Scientist: The starting design is a 91-residue minibinder against a RelE family toxin of a type II toxin-antitoxin system from Sorangiineae bacterium MSr11954.

Target: MLYSIEYTTHALKFLQALPRETGEVLFDAIERLVDNPKRKGSVRRGNTPSTFYVRVEARDQRYRVSYEIREQRLVIIVLKVNEARVRRRQ

Starting design: MSREELEEDLRYYQAKLEEAREEMESVRREIREARALVARAEAAGPESPAGRERLEELKDTLGKLELQFRIVERMAKRVAEVIAFLIEALQ

The two are predicted to dock like this:
């Protein structure tokens, strides 16, 4: 299926601030979404049926990539990338 | 999809492609400058801890710029493929 990938300014700035190796791992993971936008491990985000996230591990850190699939326009929009927080034990 | 919707999408993606090409050119210039700085610093062969740290900072900056270029370049390629699809659909 033919998809383009777009990045919000926020997502691009986050990726550009990462160490190169970390940024490349995230870039590769995002590029793989074209082949399978709802791949294993993607989770629908909130109440929006076209918004998802995936977790990506790089250099012992876990990241969350939030993205939107606009099927009519054949585009995946990377909304933001952020570092995933470890839940506190109770 | 109506012809009007296809033409609207075509204009949208053509603008996106133009924006991406401008960004690529800007980043390409920064890469050339960063490469020159790295080459100069390597030729000097820094021996102090501060000089070696500066060289590593220059290499890190270059690496980030090279990744930025790859991201925009891939986006531009995918947008161009969508444009080609839309042009075909408008025939």
């Amino acid at each position: 299926m033919l998809y383009s990938i777009e990045y919000t300014t926020h997502a691009l700035k986050f990726l550009q601030a990462l160490p190169r190796e970390t940024g490349e791992v995230l870039f590769d993971a995002i590029e793989r979404l074209v082949d399978n936008p709802k791949r294993k491990g993607s989770v629908r985000r909130g109440n929006t049926p076209s918004t998802f996230y995936v977790r990506v591990e790089a250099r012992d850190q876990r990241y969350r990539v939030s993205y939107e699939i606009r099927e009519q326009r054949l585009v995946i929009i990377v909304l933001k990338v952020n570092e995933a927080r470890v839940r506190r034990r109770q | 999809m109506s012809r009007e919707e296809l033409e609207e999408d075509l204009r949208y993606y053509q603008a996106k492609l133009e924006e991406a090409r401008e960004e690529m050119e800007s980043v390409r210039r920064e890469i050339r400058e960063a490469r020159a700085l790295v080459a100069r610093a390597e030729a000097a062969g820094p021996e102090s801890p501060a000089g070696r740290e500066r060289l590593e900072e220059l290499k890190d900056t270059l690496g980030k710029l090279e990744l930025q270029f790859r991201i925009v370049e891939r986006m531009a390629k995918r947008v161009a493929e969508v444009i080609a699809f839309l042009i075909e659909a408008l025939q």

How does it sit?

Colleague: The structures are computed rather than measured, and so is every effect on binding. The binder's first helix meets target Glu6 and Arg73. Its second lays Leu67 and Ile71 against target Phe27, with salt bridges to target Arg20, Glu24 and Glu31. Each candidate is compared with the reference, the best design so far.

Scientist: Will mutating glutamine 91 to alanine let the binder engage the target more strongly?

Colleague: No, it is predicted to engage about as strongly. Neither residue makes lasting target contact from the binder's tail, and the reference stays.

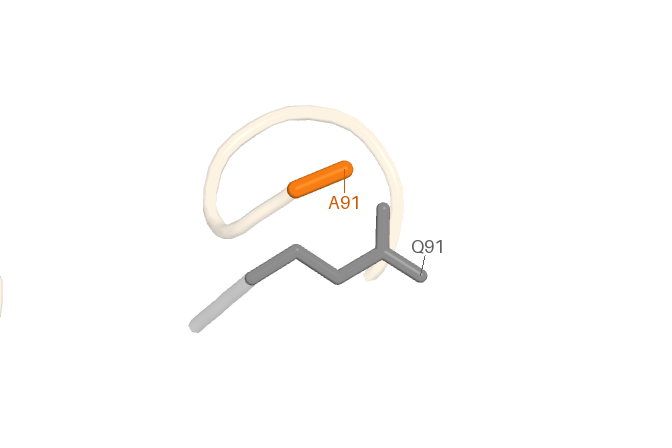
Glutamine 91 to alanine, old side chain gray and new orange, with no target residue (otherwise blue) close enough to draw. These views use one predicted model apiece and draw its polar contacts as dashes; the text counts only contacts that most of the models share.

Scientist: Which way does binding move with glutamine 68 to leucine?

Colleague: Upward: predicted binding improves, making this the reference. Both residues rest against target Gln16 from the second helix. Leucine may suit the partly nonpolar surface near target Leu12.

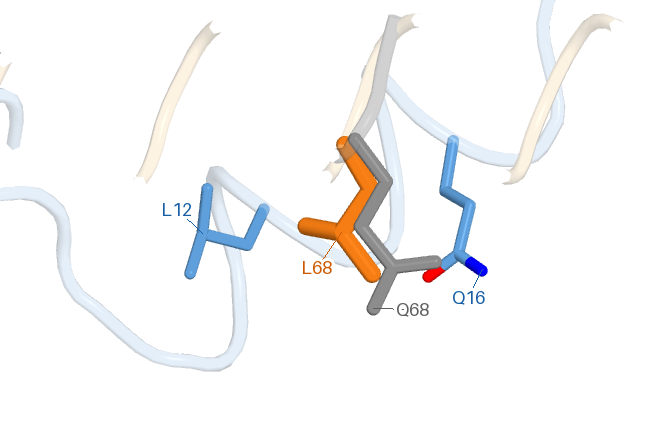
Glutamine 68 to leucine, with target Leu12 and Gln16.

Scientist: If we change lysine 64 to arginine, does the binder hold on any differently?

Colleague: Yes, it holds better in the predictions, so Arg64 is kept. The contacts don't explain why: lysine lies against target Gln16, while arginine only grazes target Gln16, Ala17 and Leu18. Binder Arg70 also comes near the like-charged target Arg20.

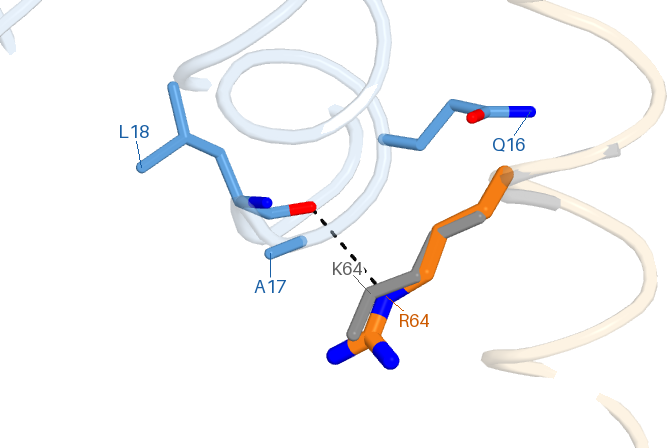
Lysine 64 to arginine, with target Gln16, Ala17 and Leu18.

Scientist: What is the expected effect of glycine 63 to alanine?

Colleague: It is expected to diminish binding, so glycine stays. Alanine makes fuller contact with target Arg20, but despite some gains elsewhere, binder Leu67 loses target Phe27 and binder Phe85 loses target Leu2. The second helix may settle differently.

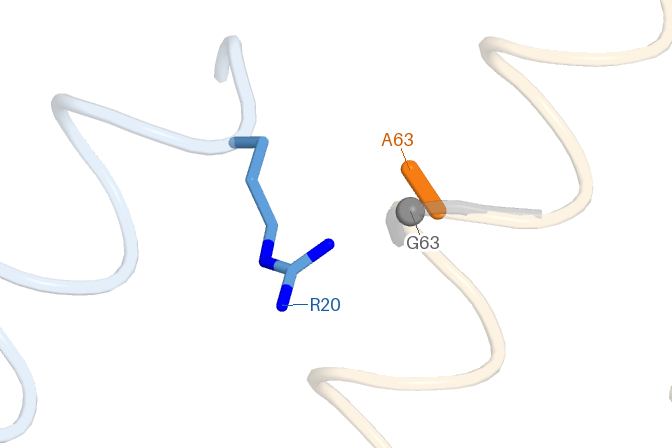
Glycine 63 to alanine, with target Arg20.

Scientist: Will aspartate 9 to asparagine make the binder engage more strongly?

Colleague: Yes, far more strongly by prediction, and it becomes the reference. This first-helix position trades a salt bridge with target Arg73 for hydrogen bonds to that residue and the backbone of target Gln72. Asparagine's amide can donate a hydrogen bond to a backbone carbonyl, which aspartate cannot, and that may explain the gain. Binder Met1 and Tyr13 also pick up contacts with target Leu74.

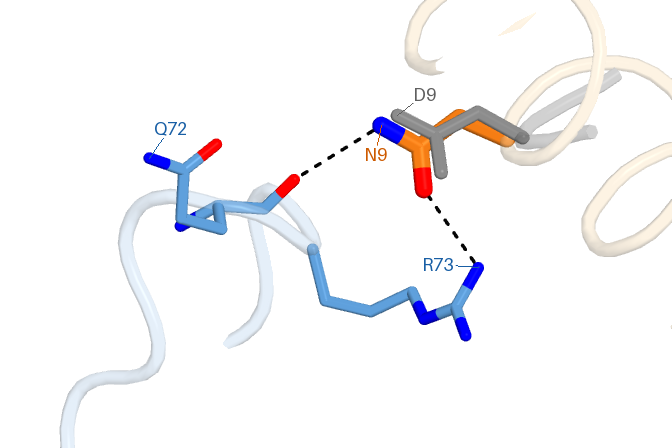
Aspartate 9 to asparagine, with target Gln72 and Arg73.

Scientist: In which direction does glutamate 5 to asparagine shift binding?

Colleague: Neither, as modelled, and the reference stands. Both side chains merely brush target Gln72 from early in the first helix.

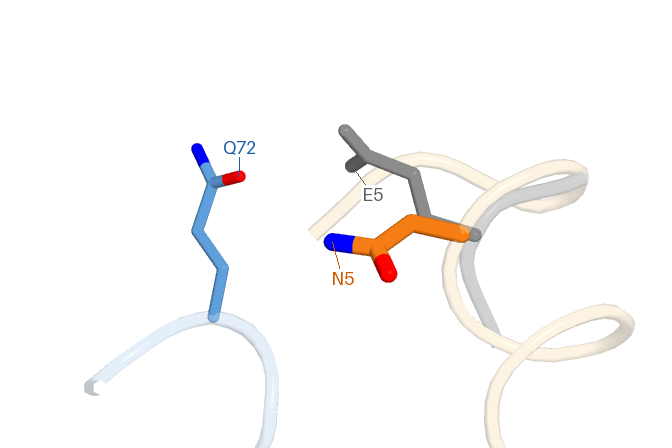
Glutamate 5 to asparagine, with target Gln72.

Scientist: Does arginine 78 to alanine alter the binder's hold?

Colleague: Yes, it is predicted to lose much of its hold, so arginine stays. From the second helix, Arg78 lies against target Ser4, Ile5 and Val34 and forms a salt bridge with target Glu31. Alanine has neither the reach nor the charge, and only skims target Tyr3 and Ser4.

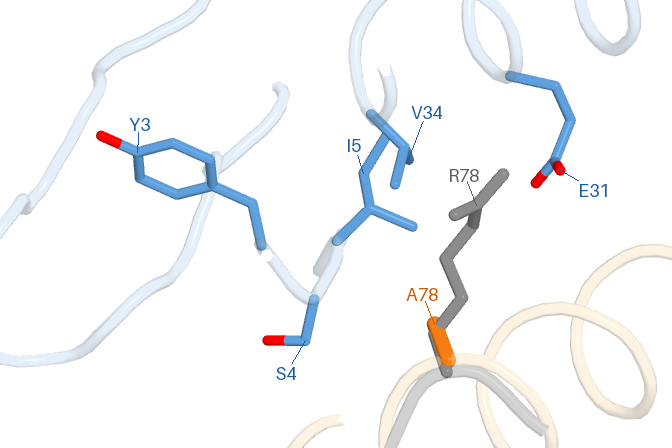
Arginine 78 to alanine, with target Tyr3, Ser4, Ile5, Glu31 and Val34.

Scientist: What should we expect from glutamate 66 to glutamine?

Colleague: Essentially no effect on computed binding, so the reference is unchanged. A salt bridge from the second helix to target Arg20 becomes a hydrogen bond while the packing persists, suggesting the charge is dispensable.

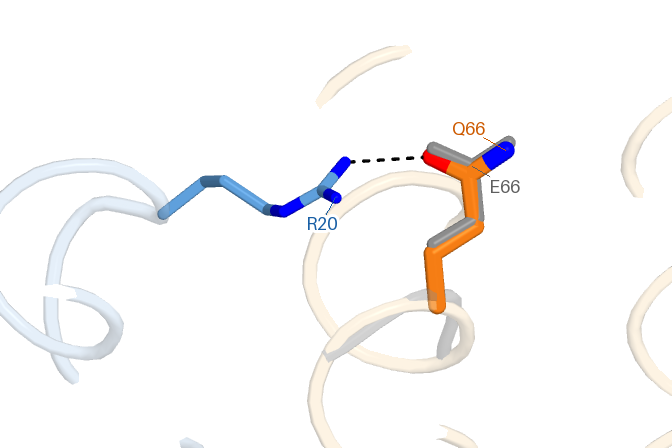
Glutamate 66 to glutamine, with target Arg20.

Scientist: Will methionine 1 to tyrosine, together with isoleucine 71 to leucine, strengthen engagement?

Colleague: No, predicted engagement is far weaker, and neither is kept. At the binder's tip, Tyr1 retains contact with target Leu74 and adds target Glu71 and Gln72. Binder Ile71 touches target Tyr7, Leu12 and Phe27, whereas leucine keeps only the last. Its different branching may fit this hydrophobic patch poorly, though the two mutations' effects cannot be separated.

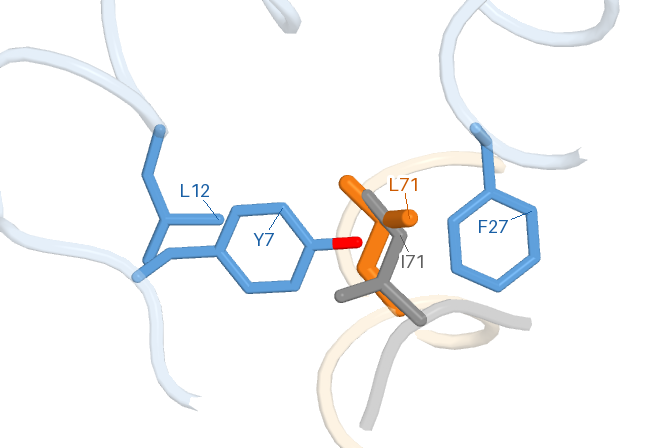
Isoleucine 71 to leucine, with target Tyr7, Leu12 and Phe27.

Scientist: Which way does binding go with arginine 78 to tyrosine?

Colleague: Downward: modelled binding deteriorates, and arginine remains. Tyrosine still covers target Ser4, Ile5 and Val34, but offers target Glu31 a hydrogen bond in place of a salt bridge. That neutral contact seems an incomplete substitute.

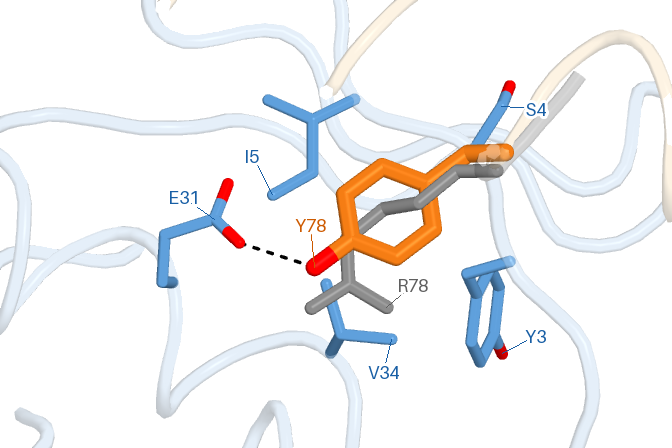
Arginine 78 to tyrosine, with target Tyr3, Ser4, Ile5, Glu31 and Val34.

Scientist: If we mutate leucine 86 to aspartate, is the hold any different?

Colleague: Yes, the predicted hold is far weaker, so leucine stays. Late in the second helix, it only lightly touches target Leu74, and aspartate makes no stable contact. Binder Met1 also loses target Leu74, while binder Asn9 and Tyr13 lose hydrogen bonds to the target backbone. A charge here may disturb how the two helices sit together.

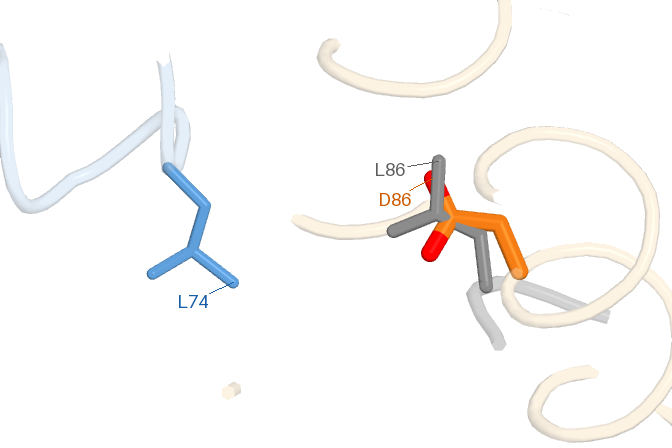
Leucine 86 to aspartate, with target Leu74.

Scientist: What is the expected effect of arginine 78 to lysine?

Colleague: It is expected to reduce binding and is not kept. Lysine still touches target Ser4 and Val34 but loses target Ile5 and the salt bridge to target Glu31. Positive charge alone appears insufficient.

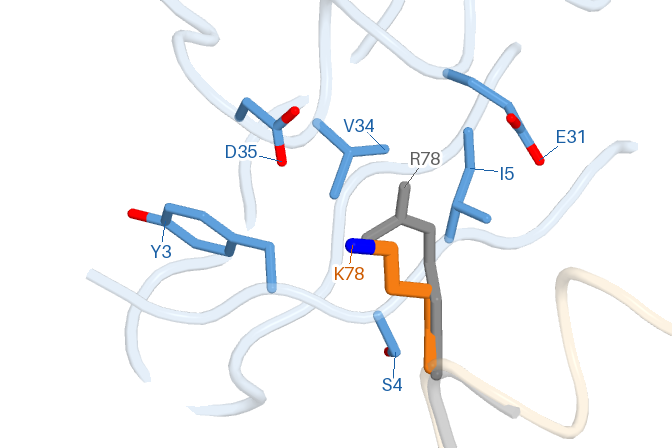
Arginine 78 to lysine, with target Ser4, Ile5, Glu31, Val34 and Asp35.

Scientist: Will the binder engage more strongly with glutamate 5 to aspartate plus arginine 78 to lysine?

Colleague: No, less strongly in the predictions, so both are dropped. Binder Asp5 grazes target Gln72, as glutamate does. Lys78 now pairs with target Asp35, which apparently fails to offset losing target Ile5, Glu31 and Val34. That agrees with the result for lysine alone.

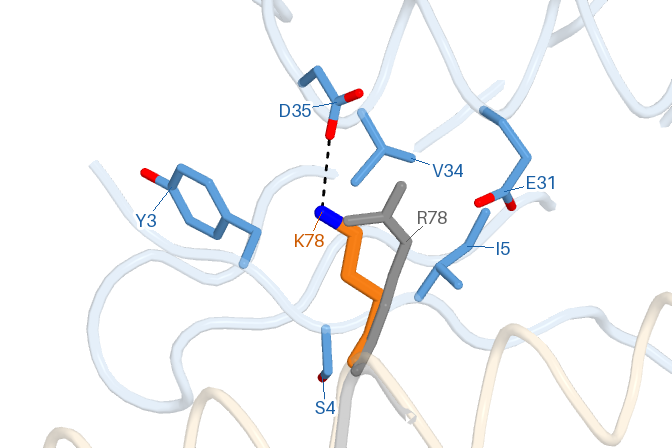
Arginine 78 to lysine in the paired candidate, with target Ser4, Ile5, Glu31, Val34 and Asp35.

Scientist: For leucine 67 to glycine, what is the direction of any change?

Colleague: Sharply downward for computed binding, so the reference stands. Leucine covers target Gly23, Glu24 and Phe27, and glycine loses all three. Its flexibility may also destabilize the second helix.

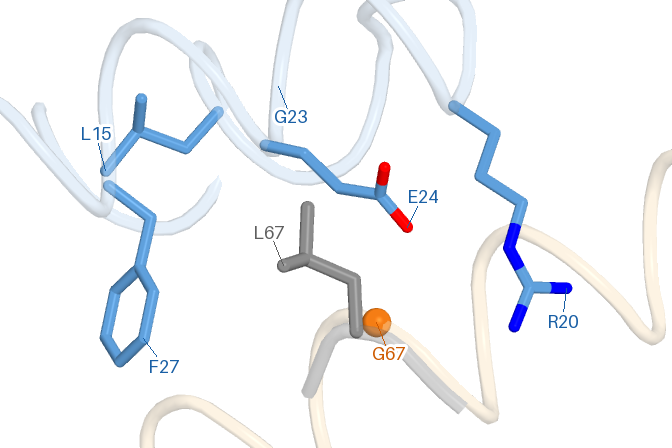
Leucine 67 to glycine, with target Leu15, Arg20, Gly23, Glu24 and Phe27.

Scientist: With tyrosine 13 to histidine and methionine 75 to glutamine, does the binder hold on differently?

Colleague: Yes, it is predicted to hold better, and both enter the reference. On the first helix, His13 keeps tyrosine's hydrogen bond to target Ser4 and leans on target Leu74, giving up bonds to the backbone of target Arg73 and Leu74. On the second, Gln75 nestles against target Ile5, which methionine hardly reaches, and hydrogen bonds to its backbone. Binder Arg78 adds a salt bridge to target Asp35. An amide may suit that exposed strand, but neither mutation can be credited alone.

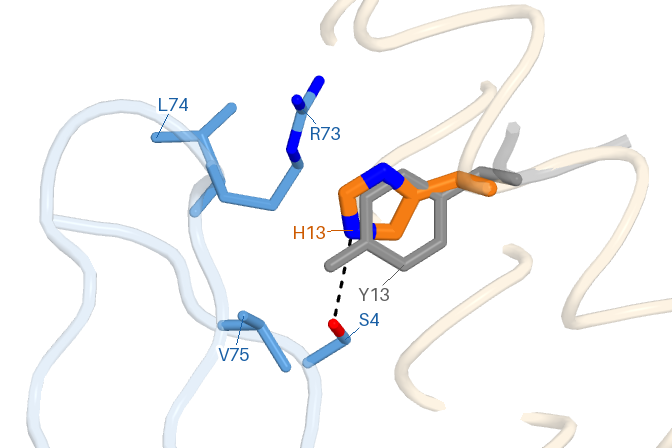
Tyrosine 13 to histidine, with target Ser4, Arg73, Leu74 and Val75.

Scientist: What effect is expected from glycine 63 to aspartate?

Colleague: No real change in binding is expected, so glycine stays. Its backbone hydrogen bond to target Arg20 gives way to packing and a salt bridge. As with alanine, binder Leu67 loses target Phe27, but here the charge pairing may compensate.

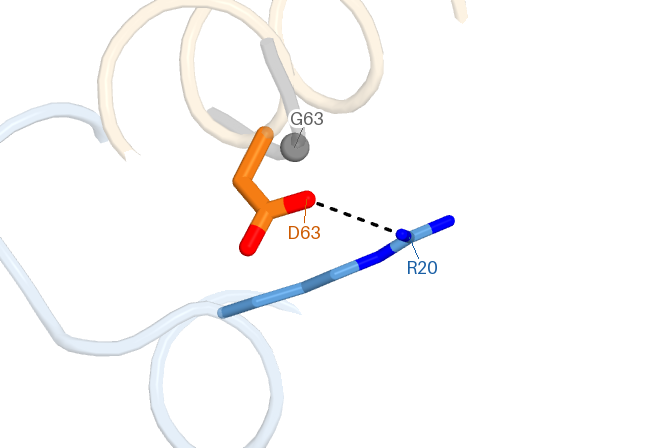
Glycine 63 to aspartate, with target Arg20.

Scientist: Which design is best overall?

Colleague: The one carrying Asn9, His13, Arg64, Leu68 and Gln75, predicted to bind far better than the start, with a confidently modelled interface.

Final design: MSREELEENLRYHQAKLEEAREEMESVRREIREARALVARAEAAGPESPAGRERLEELKDTLGRLELLFRIVERQAKRVAEVIAFLIEALQ

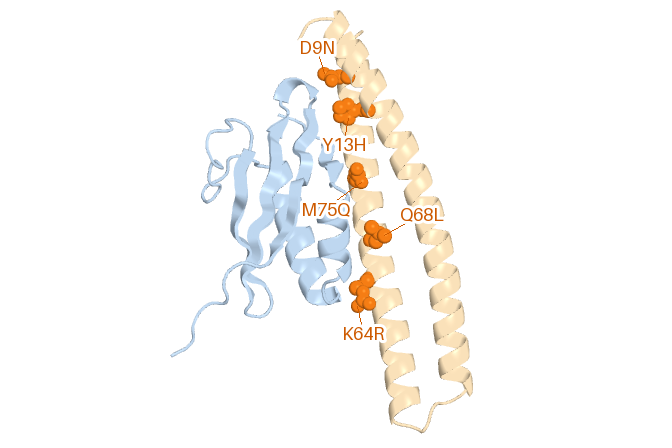
The final complex, target pale blue and binder pale orange, with side chains that differ from the start as orange spheres.

Scientist: What does this target want from a binder?

Colleague: The predictions favor hydrophobic side chains at binder positions 67, 68 and 71, covering the surface around target Leu12 and Phe27. They favor arginine at 78, combining packing with a salt bridge to target Glu31, and an amide at 9 for target Gln72 and Arg73. Binder His13 and Gln75 are favored as a pair along the target's strands, and Arg64 for unclear reasons.

They argue against removing the binder's Leu67 side chain, putting aspartate at 86 or alanine at 63, combining Tyr1 with Leu71, or replacing Arg78, even with lysine. Binder positions 5, 66 and 91 appear tolerant of the single mutations tried.